The surface covered by this nanobody ran from a strand near the target's N-terminus, across the helical stretches that follow it, to aromatic residues on a later strand. The target was a cytotoxic translational repressor of a toxin-antitoxin stability system from the Terrabacteria group.

Target sequence: MPTFETHPRFERDVAKLTQEQYTQWKRALKVFIEAVNTRQFPPHLRVKRVRSVQGVWEMSWAEDGRATFEYGDERRQGETHVYWRRVGTHDIFRNP

Starting nanobody (VHH): QVQLQESGGGLVQPGGSLRLSCAASGFSFEKYWMSWVRQAPEKGLEWVSTIGVIFGMTYYKDSVKGRFTVSRDNAKNTLYLQMNSLKPEDAAQYYCARTFRTSLNVYSITIDLRGQGTQVTVSS

This is the structural model for those sequences.
């Protein structure tokens, strides 16, 4: 099971999601959790680096739904640690 | 009307247990980090515990870790604090709060909504 932490901005971003967006993100997150320890992500999550910020990655959870994260030091041996930065529409790339 | 209402406080002996509840209304409860904070007489407001949203993350002040359990029921818009092995130093007015962190430090918080509180008294 991966471990997670969040940036304070991520908490505010979640609060701004509509109920439909929140449901969509939770569904994509479940798929992300199943894949992150092996880094074998399904293509529809479109996991890739954010080119403008070193160490930052993005994923898709809806047609106009994006989230950004970083990998961090493991908190538990053998379990990937993910640090969530942003969640929202493409607008988050103004400050990924 | 955006509101938080705490209940479940009372008088208990040292070593006893109480379960606090906080009913939320007027906002999308499930999308917010929620915290318990407390205030003893002549003391400042003290962070006790926080629960996140989807990841099930819980955080505790060191002095309550292992004795207190924070939980939430999003279907009922309710936040809970189960307090076991209560000590005299836990006596305080307990407040349910909607909070945002100001840094990566979990106890660095801004409270944007707080209830009236519920009193916990611990005496032998």
């Amino acid at each position: 099971m991966p471990t997670f932490e969040t940036h304070p901005r991520f908490e505010r971003d979640v609060a701004k999601l509509t109920q439909e967006q929140y449901t969509q993100w939770k569904r994509a997150l479940k798929v992300f959790i199943e894949a992150v320890n092996t880094r074998q992500f399904p293509p529809h999550l479109r996991v890739k680096r954010v080119r403008s910020v070193q160490g930052v990655w993005e994923m898709s959870w809806a047609e106009d739904g994006r989230a950004t994260f970083e990998y961090g030091d493991e908190r538990r041996q053998g379990e990937t640690h993910v640090y969530w930065r942003r969640v929202g529409t493409h607008d988050i790339f103004r400050n990924p | 009307q955006v509101q938080l209402q705490e209940s479940g406080g009372g008088l208990v002996q040292p070593g006893g247990s109480l379960r606090l509840s906080c009913a939320a209304s007027g906002f999308s409860f499930e999308k917010y980090w929620m915290s318990w904070v407390r205030q003893a007489p002549e003391k400042g407001l003290e962070w006790v515990s926080t629960i996140g949203v989807i990841f099930g993350m819980t955080y505790y002040k060191d002095s309550v870790k292992g004795r207190f359990t924070v939980s939430r029921d999003n279907a009922k818009n309710t936040l809970y604090l189960q307090m076991n092995s209560l000590k005299p130093e836990d006596a305080a007015q307990y407040y349910c709060a909607r909070t945002f962190r100001t840094s990566l430090n979990v106890y660095s918080i801004t409270i944007d909504l707080r209830g009236q509180g519920t009193q916990v008294t611990v005496s032998s």

Residues are numbered sequentially along each chain, without an antibody scheme. At the start, the binder's CDR1 loop lay along the target between Glu11 and Tyr22. CDR2 met a hydrophobic patch that included target Phe4, Trp25, Leu29 and Trp84, while CDR3 reached the region from target Thr6 to Ala15.

All structures and binding changes described here were computed, not measured. Each candidate was made from the best design so far, called the template, and compared with it.

## Candidate 1

Applied to the starting template, p.Phe55Pro/p.Arg101Ser/p.Ser103Thr was predicted to disfavor binding strongly. Binder Phe55 had rested in the hydrophobic patch, and Ser103 had grazed target Pro8. Binder Arg101 had hydrogen-bonded to target Thr6 and formed a salt bridge with Glu11, an arrangement for which serine lacks both reach and charge. The candidate could not be placed reliably, so its own contacts were unknown.

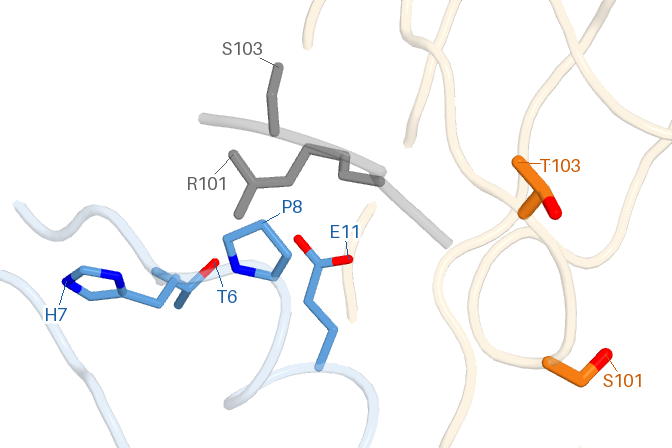
Mutations p.Arg101Ser/p.Ser103Thr are laid onto the template's pose near target Thr6, Pro8 and Glu11, with old side chains gray, new ones orange and target residues blue. In every panel, a dashed line is a polar contact in that particular model; the text goes by what most predictions agree on, which may be fewer bonds.

## Candidate 2

The modelled outcome of p.Phe55Pro/p.Arg101Ser was a large loss of binding. Again no dependable complex emerged. Removing the binder's aromatic ring and arginine together was thus damaging even with Ser103 intact, although their separate costs could not be told apart.

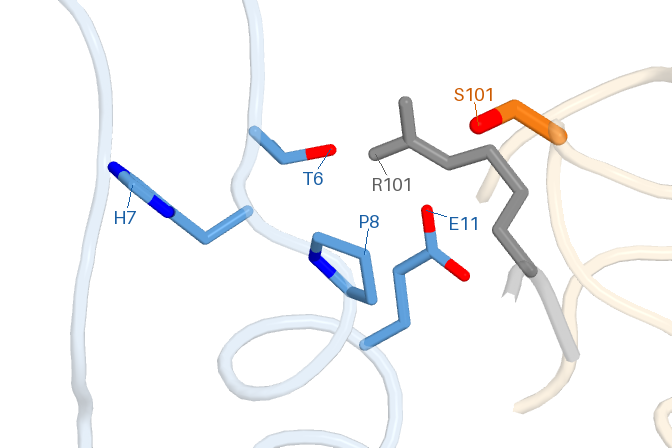
Mutation p.Arg101Ser is laid onto the template's pose beside target Thr6, His7, Pro8 and Glu11.

## Candidate 3

For p.Ile54Leu/p.Met57Asp/p.Phe100Asp, the prediction was a large loss of affinity. Binder Ile54 had sat against target Tyr22, Trp25, Lys26 and Leu29, Met57 had skimmed the first strand, and Phe100 had covered target Glu11, Arg12 and Ala15. The new geometry was uncertain, but carboxylates are costly to strip of water, and one at position 100 might also have repelled target Glu11.

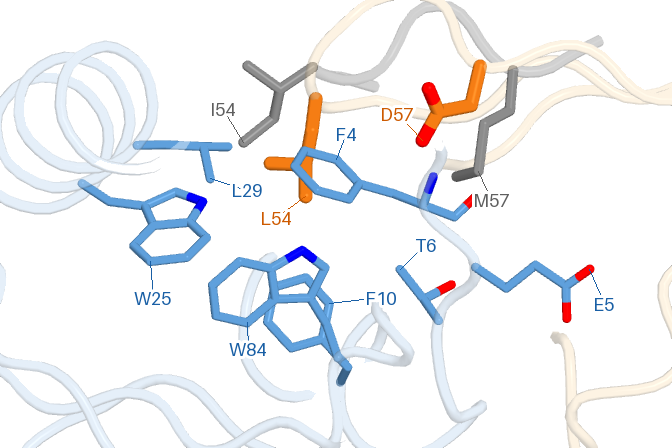
Mutations p.Ile54Leu/p.Met57Asp appear with target Phe4, Glu5, Thr6, Trp25 and Trp84.

## Candidate 4

The computed call for p.Ile54Leu/p.Ser103Thr was a loss of binding. Leucine kept the contact with target Trp25 but gave up Tyr22, Lys26 and Leu29, and binder Phe100 slipped from target Arg12. Threonine, like serine, only brushed target Pro8. Thinner packing may have explained the loss, though neither mutation was tested alone.

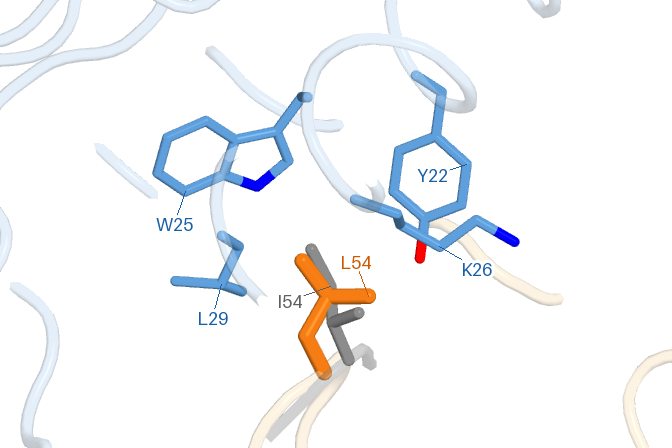
Mutation p.Ile54Leu is shown among target Tyr22, Trp25, Lys26 and Leu29.

## Candidate 5

Applied to the template, p.Ile54Leu/p.Arg101Ser strongly disfavored predicted binding. No trustworthy pose remained. Since leucine had allowed a defined complex in candidate 4, suspicion fell on the removal of binder Arg101 and its bonds to target Thr6 and Glu11.

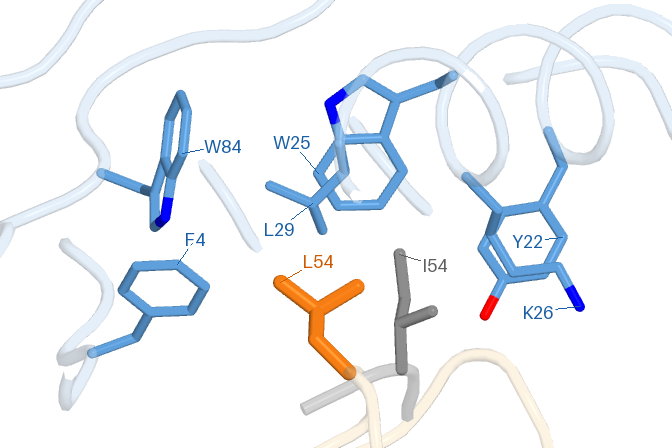
Mutation p.Ile54Leu appears with target Phe4, Tyr22, Trp25, Leu29 and Trp84.

## Candidate 6

The predicted outcome of p.Ile54Leu/p.Thr102Lys was a gain in binding, and this candidate became the template. Leucine now touched target Tyr22, Trp25 and Lys26, missing only Leu29, while binder Val53 gained a contact with target Tyr22. Neither threonine nor lysine at binder position 102 engaged the target steadily, so the contacts did not fully explain the gain.

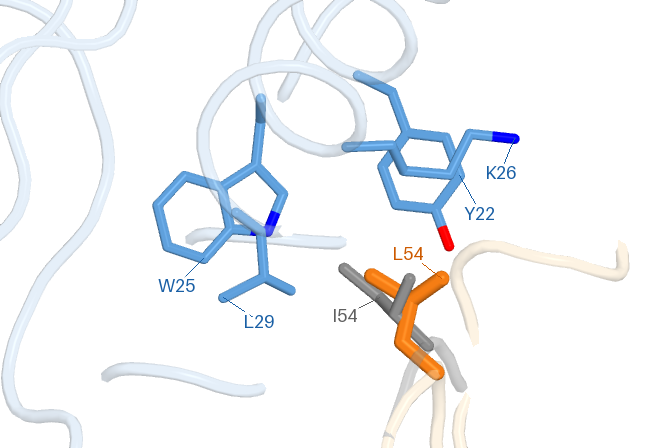
Mutation p.Ile54Leu is drawn against target Tyr22, Trp25, Lys26 and Leu29.

## Candidate 7

For p.Lys31Leu/p.Trp33Lys, the prediction was a steep fall in affinity. Binder Lys31 had hydrogen-bonded to the backbone of target Leu17 and leaned on Tyr22, while binder Trp33 had lain against target Glu11. A leucine side chain donates no hydrogen bond and lysine offers no broad ring, either of which may have contributed. The candidate's placement was unresolved.

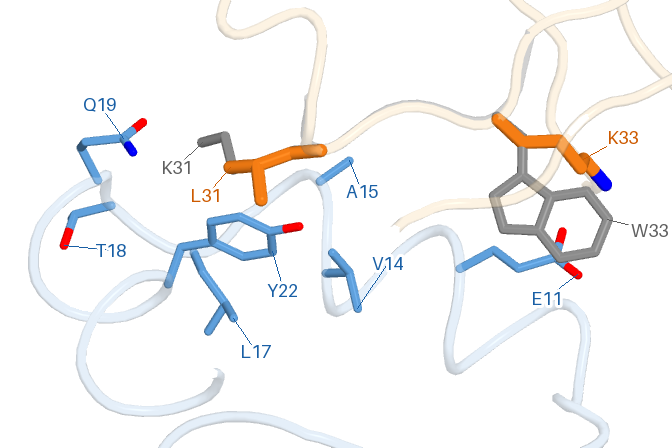
Mutations p.Lys31Leu/p.Trp33Lys are laid onto the template's pose near target Glu11, Leu17 and Tyr22.

## Candidate 8

The computed call for p.Leu54Glu/p.Arg101Asn was a large loss of binding. A carboxylate replaced the leucine beside target Trp25, and a short neutral amide replaced the arginine paired with target Glu11. Both were plausible mismatches, but there was no reliable structure in which to examine them.

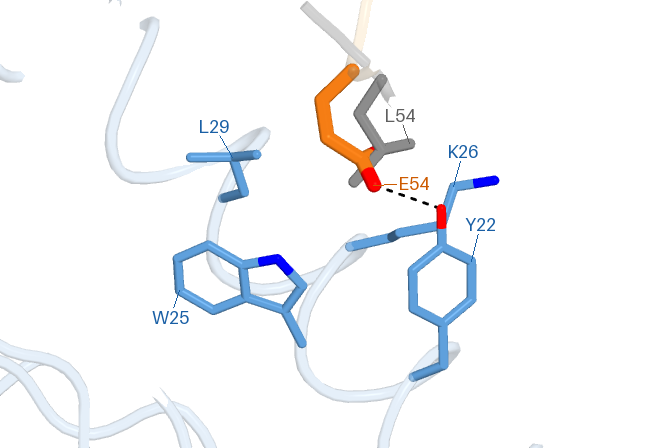
Mutation p.Leu54Glu is shown with target Tyr22, Trp25, Lys26 and Leu29.

## Candidate 9

Applied to the template, p.Trp33Leu/p.Leu54Arg disfavored modelled binding. The nanobody took a different pose, in which its residue 33 left target Glu11 and only grazed Glu5. Binder Arg54, away from the Trp25 patch, formed a salt bridge with target Glu70 and touched Tyr83, but lay near the like charge of target Arg85. The new pairing apparently did not repay what had been surrendered.

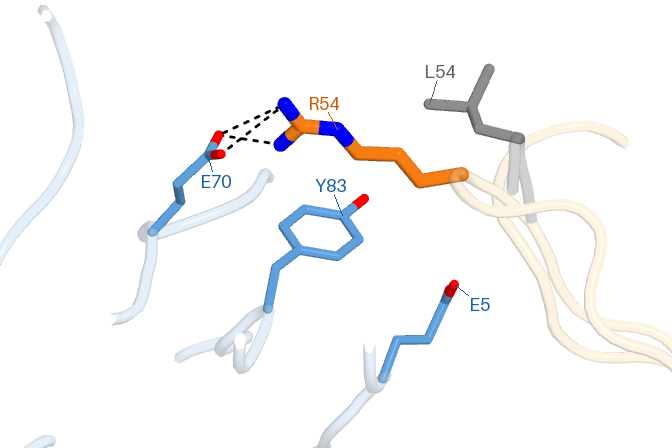
Mutation p.Leu54Arg appears with target Glu5, Glu70 and Tyr83, the old binder laid onto the new pose.

## Candidate 10

The predicted outcome of p.Phe55Pro/p.Thr110Glu was a large gain in binding, and both mutations entered the template. Binder Thr110 had lacked a steady partner, whereas glutamate formed a salt bridge with target Arg12. Proline kept target Phe4 and added Met1, but gave up Thr6, Leu29 and Trp84.

The surrounding interface also shifted. Binder Lys31 gained a hydrogen bond to the backbone of target Ala15, and binder Trp33 reached target Phe10 and Val14. Binder Val53 and Leu54 left target Tyr22, and binder Leu104 left target Tyr83. Both the charge pair and this resettling may have helped, so neither mutation could take sole credit.

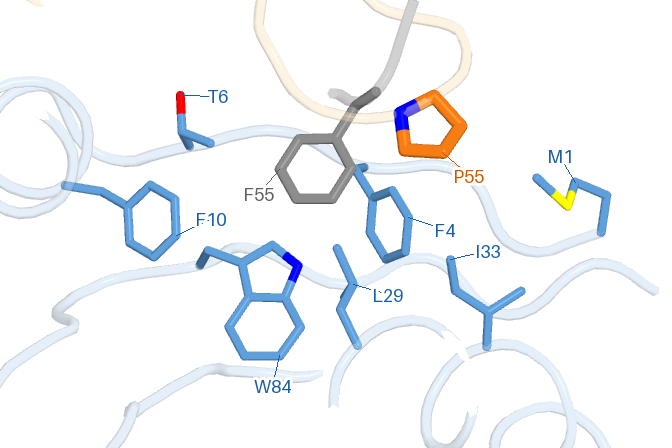
Mutation p.Phe55Pro is shown with target Met1, Phe4, Thr6, Leu29 and Trp84.

## Candidate 11

For p.Trp33Asn/p.Glu110Asp, the prediction was no real change in affinity, and the template was kept. Aspartate preserved the salt bridge with target Arg12. Asparagine lost the tryptophan's contacts with target Thr6, Phe10 and Val14 but hydrogen-bonded to Glu11, perhaps in compensation. Binder Lys31 traded its bond to target Ala15 for contact with Val14, and binder Leu54 reached target Thr6.

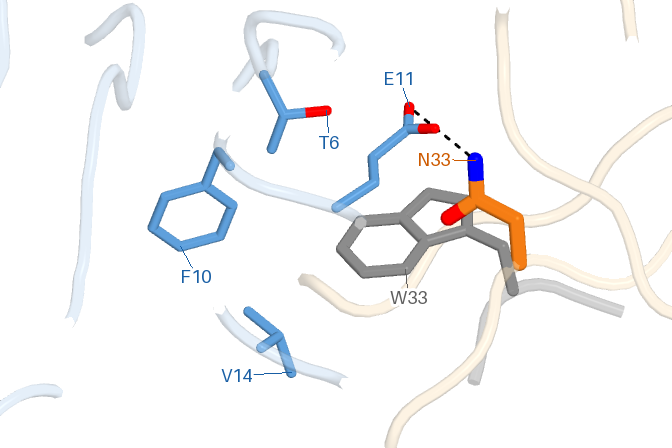
Mutation p.Trp33Asn appears beside target Thr6, Phe10, Glu11 and Val14.

## Candidate 12

The computed call for p.Trp33Phe/p.Arg101Pro was a large loss of binding. Phenylalanine retained only target Glu11 among the tryptophan's partners. Proline still touched target Pro8 and Glu11, but all the arginine's polar bonds vanished, including the one from its backbone, where proline has no amide hydrogen. As candidate 11 had tolerated losing the tryptophan, the proline was the likelier cause.

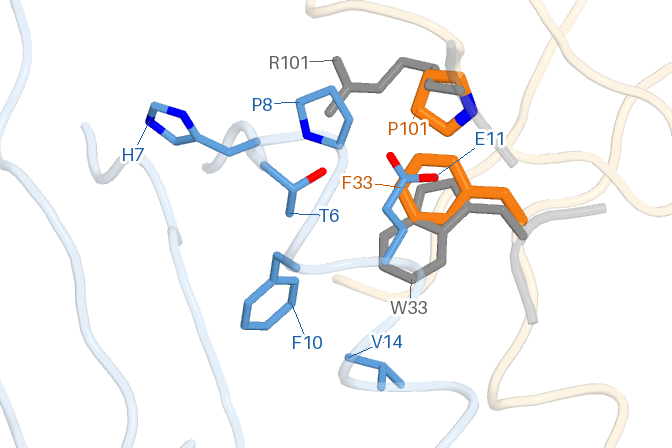
Mutations p.Trp33Phe/p.Arg101Pro are shown with target Thr6, Pro8, Phe10, Glu11 and Val14.

## Candidate 13

Applied to the template, p.Leu54Arg/p.Ser103Ile was expected to disfavor binding strongly. Binder Leu54 had by now settled among target Phe4, Trp25 and Trp84, while binder Ser103 remained at the fringe near target Pro8. No clear pose was obtained, but bringing a charge into that hydrophobic cluster seemed the greater liability.

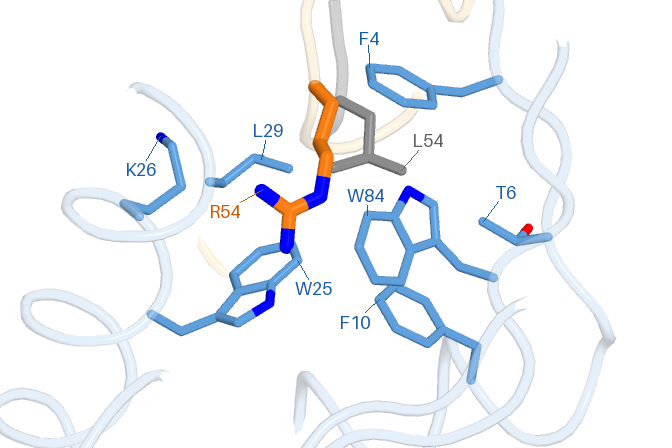
Mutation p.Leu54Arg is laid onto the template's pose among target Phe4, Trp25, Leu29 and Trp84.

## Candidate 14

The modelled outcome of p.Glu30Met/p.Met57Asn/p.Phe100Lys was a large loss of binding. The side chain of binder Glu30 had hydrogen-bonded to target Gln19, a role that suits methionine poorly, and binder Met57 had rested on target Thr6. Lysine at position 100 replaced a ring with a positive charge near target Arg12. With the complex ill defined, any of these could have mattered.

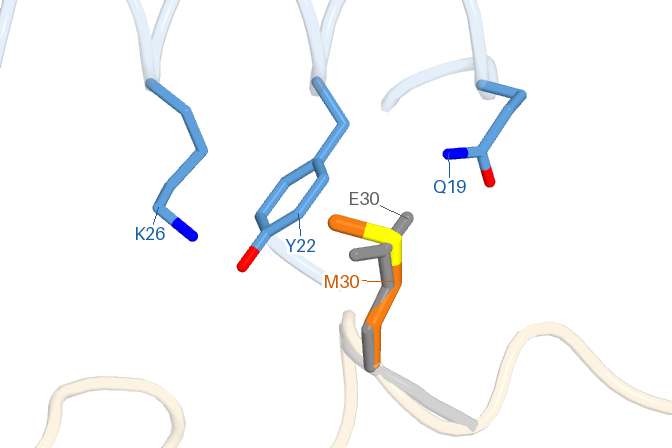
Mutation p.Glu30Met is laid onto the template's pose beside target Gln19, Tyr22 and Lys26.

## Candidate 15

For p.Lys31Phe/p.Phe100Pro, the prediction was a sharp drop in affinity. Phenylalanine could not reproduce the lysine's hydrogen bonds to the target backbone at Ala15 and Leu17. Proline removed the ring covering the target's first helix and may have distorted CDR3. These remained inferences, as the candidate had no well-supported orientation.

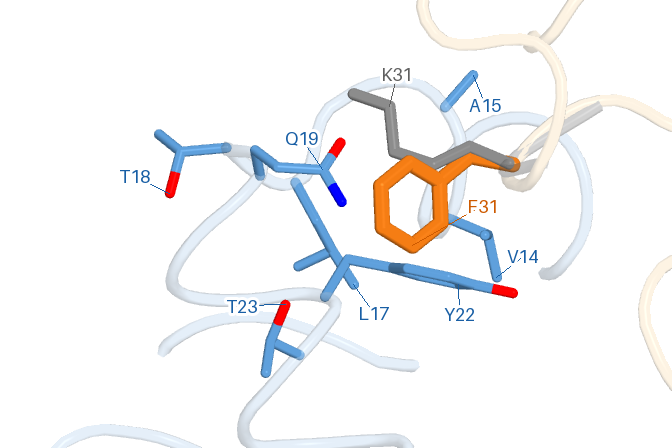
Mutation p.Lys31Phe is laid onto the template's pose near target Ala15, Leu17 and Tyr22.

## Candidate 16

The computed call for p.Val53Glu/p.Pro55Trp was a large loss of binding. Binder Val53 had lightly met target Val14 and Tyr22, and binder Pro55 had fitted against target Met1 and Phe4. A partly buried charge or an oversized ring could have upset this fit, but the pose was too uncertain to tell.

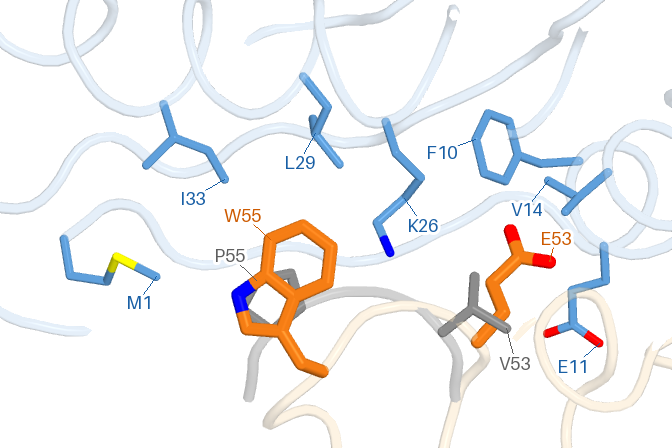
Mutations p.Val53Glu/p.Pro55Trp are laid onto the template's pose with target Met1, Phe10, Val14 and Leu29.

## Candidate 17

Applied to the template, p.Ser103Thr/p.Tyr107Ser/p.Ser108Asn favored predicted binding, and all three mutations were carried forward. Binder residue 103 still only skimmed target Pro8, and residues 107 and 108 had no lasting target contact before or after. The contacts therefore left this gain unexplained.

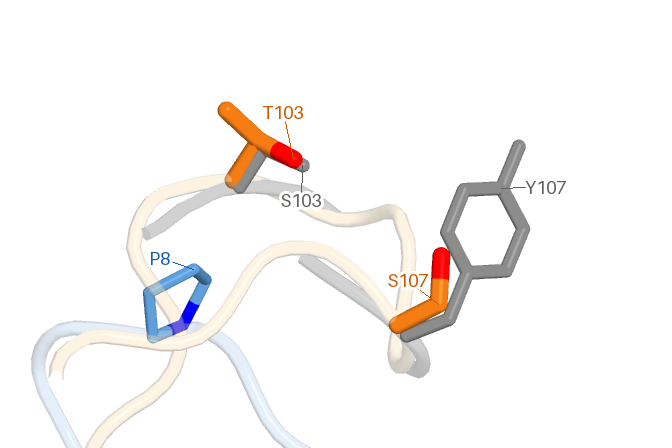
Mutations p.Ser103Thr/p.Tyr107Ser are shown with target Pro8.

## Candidate 18

The predicted outcome of p.Trp33Phe/p.Thr103Asp/p.Leu104Asn was no real change in binding, and the template stood. Phenylalanine kept target Glu11 and exchanged Phe10 and Val14 for Thr6. Binder residue 103 remained marginal, and residue 104 loosened its contact with target Pro8. The tolerance of phenylalanine here reinforced the case against the proline in candidate 12.

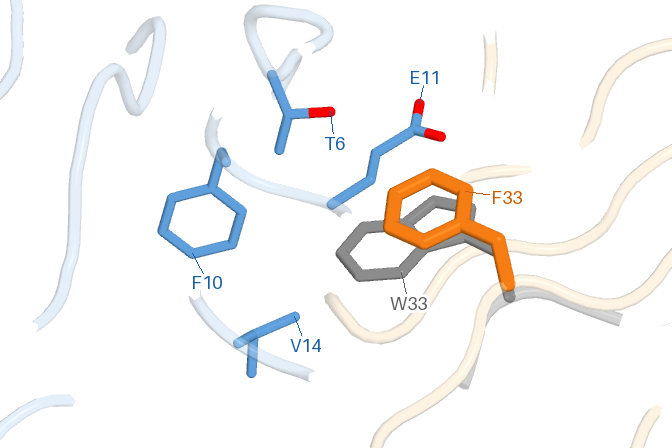
Mutation p.Trp33Phe appears beside target Thr6, Phe10, Glu11 and Val14.

## The best design and what the predictions favored

Candidate 17 was the best of the series, with a confidently modelled interface and far better predicted binding than the start. It carried p.Ile54Leu/p.Phe55Pro/p.Thr102Lys/p.Ser103Thr/p.Tyr107Ser/p.Ser108Asn/p.Thr110Glu.

Final sequence: QVQLQESGGGLVQPGGSLRLSCAASGFSFEKYWMSWVRQAPEKGLEWVSTIGVLPGMTYYKDSVKGRFTVSRDNAKNTLYLQMNSLKPEDAAQYYCARTFRKTLNVSNIEIDLRGQGTQVTVSS

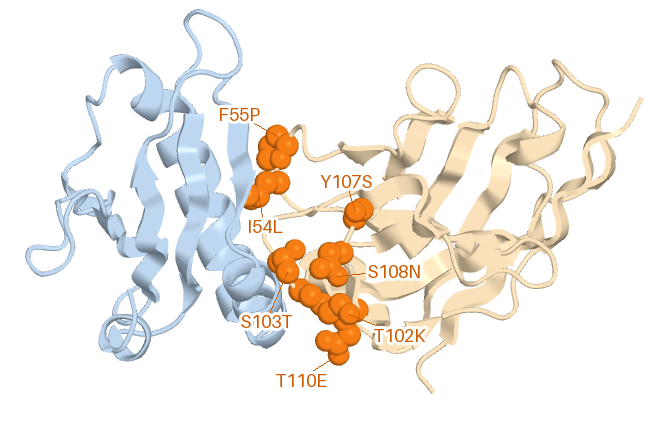
The whole final complex shows the target in pale blue and the binder in pale orange, with side chains that differ from the start as orange spheres.

The predictions favored a binder that answered the target's charges and exposed backbone with polar groups of suitable reach. Arginine at binder position 101 linked target Thr6 and Glu11, and every candidate lacking it fared far worse, though each also carried other mutations. At position 110, either glutamate or aspartate paired with target Arg12. In CDR1, Lys31 bonded to the target backbone at Ala15 and Leu17, while Glu30 engaged target Gln19 and, in the final complex, Lys26.

Among these polar anchors, the favored designs placed nonpolar side chains: phenylalanine at 100 over the first helix, leucine at 54 against target Phe4, Trp25 and Trp84, and a compact proline at 55, which gained only in company with Glu110. Binder position 33 accepted tryptophan, phenylalanine or asparagine, each touching target Glu11. Positions 102 to 104, 107 and 108 left room for variation.

The predictions argued against charged residues at binder positions 54 and 100, against replacing Arg101, Lys31 or Phe100, and against combining an acid at 53 with a bulky ring at 55. Because the same mutation could appear in both a gain and a loss, each preference was best read together with the changes that accompanied it.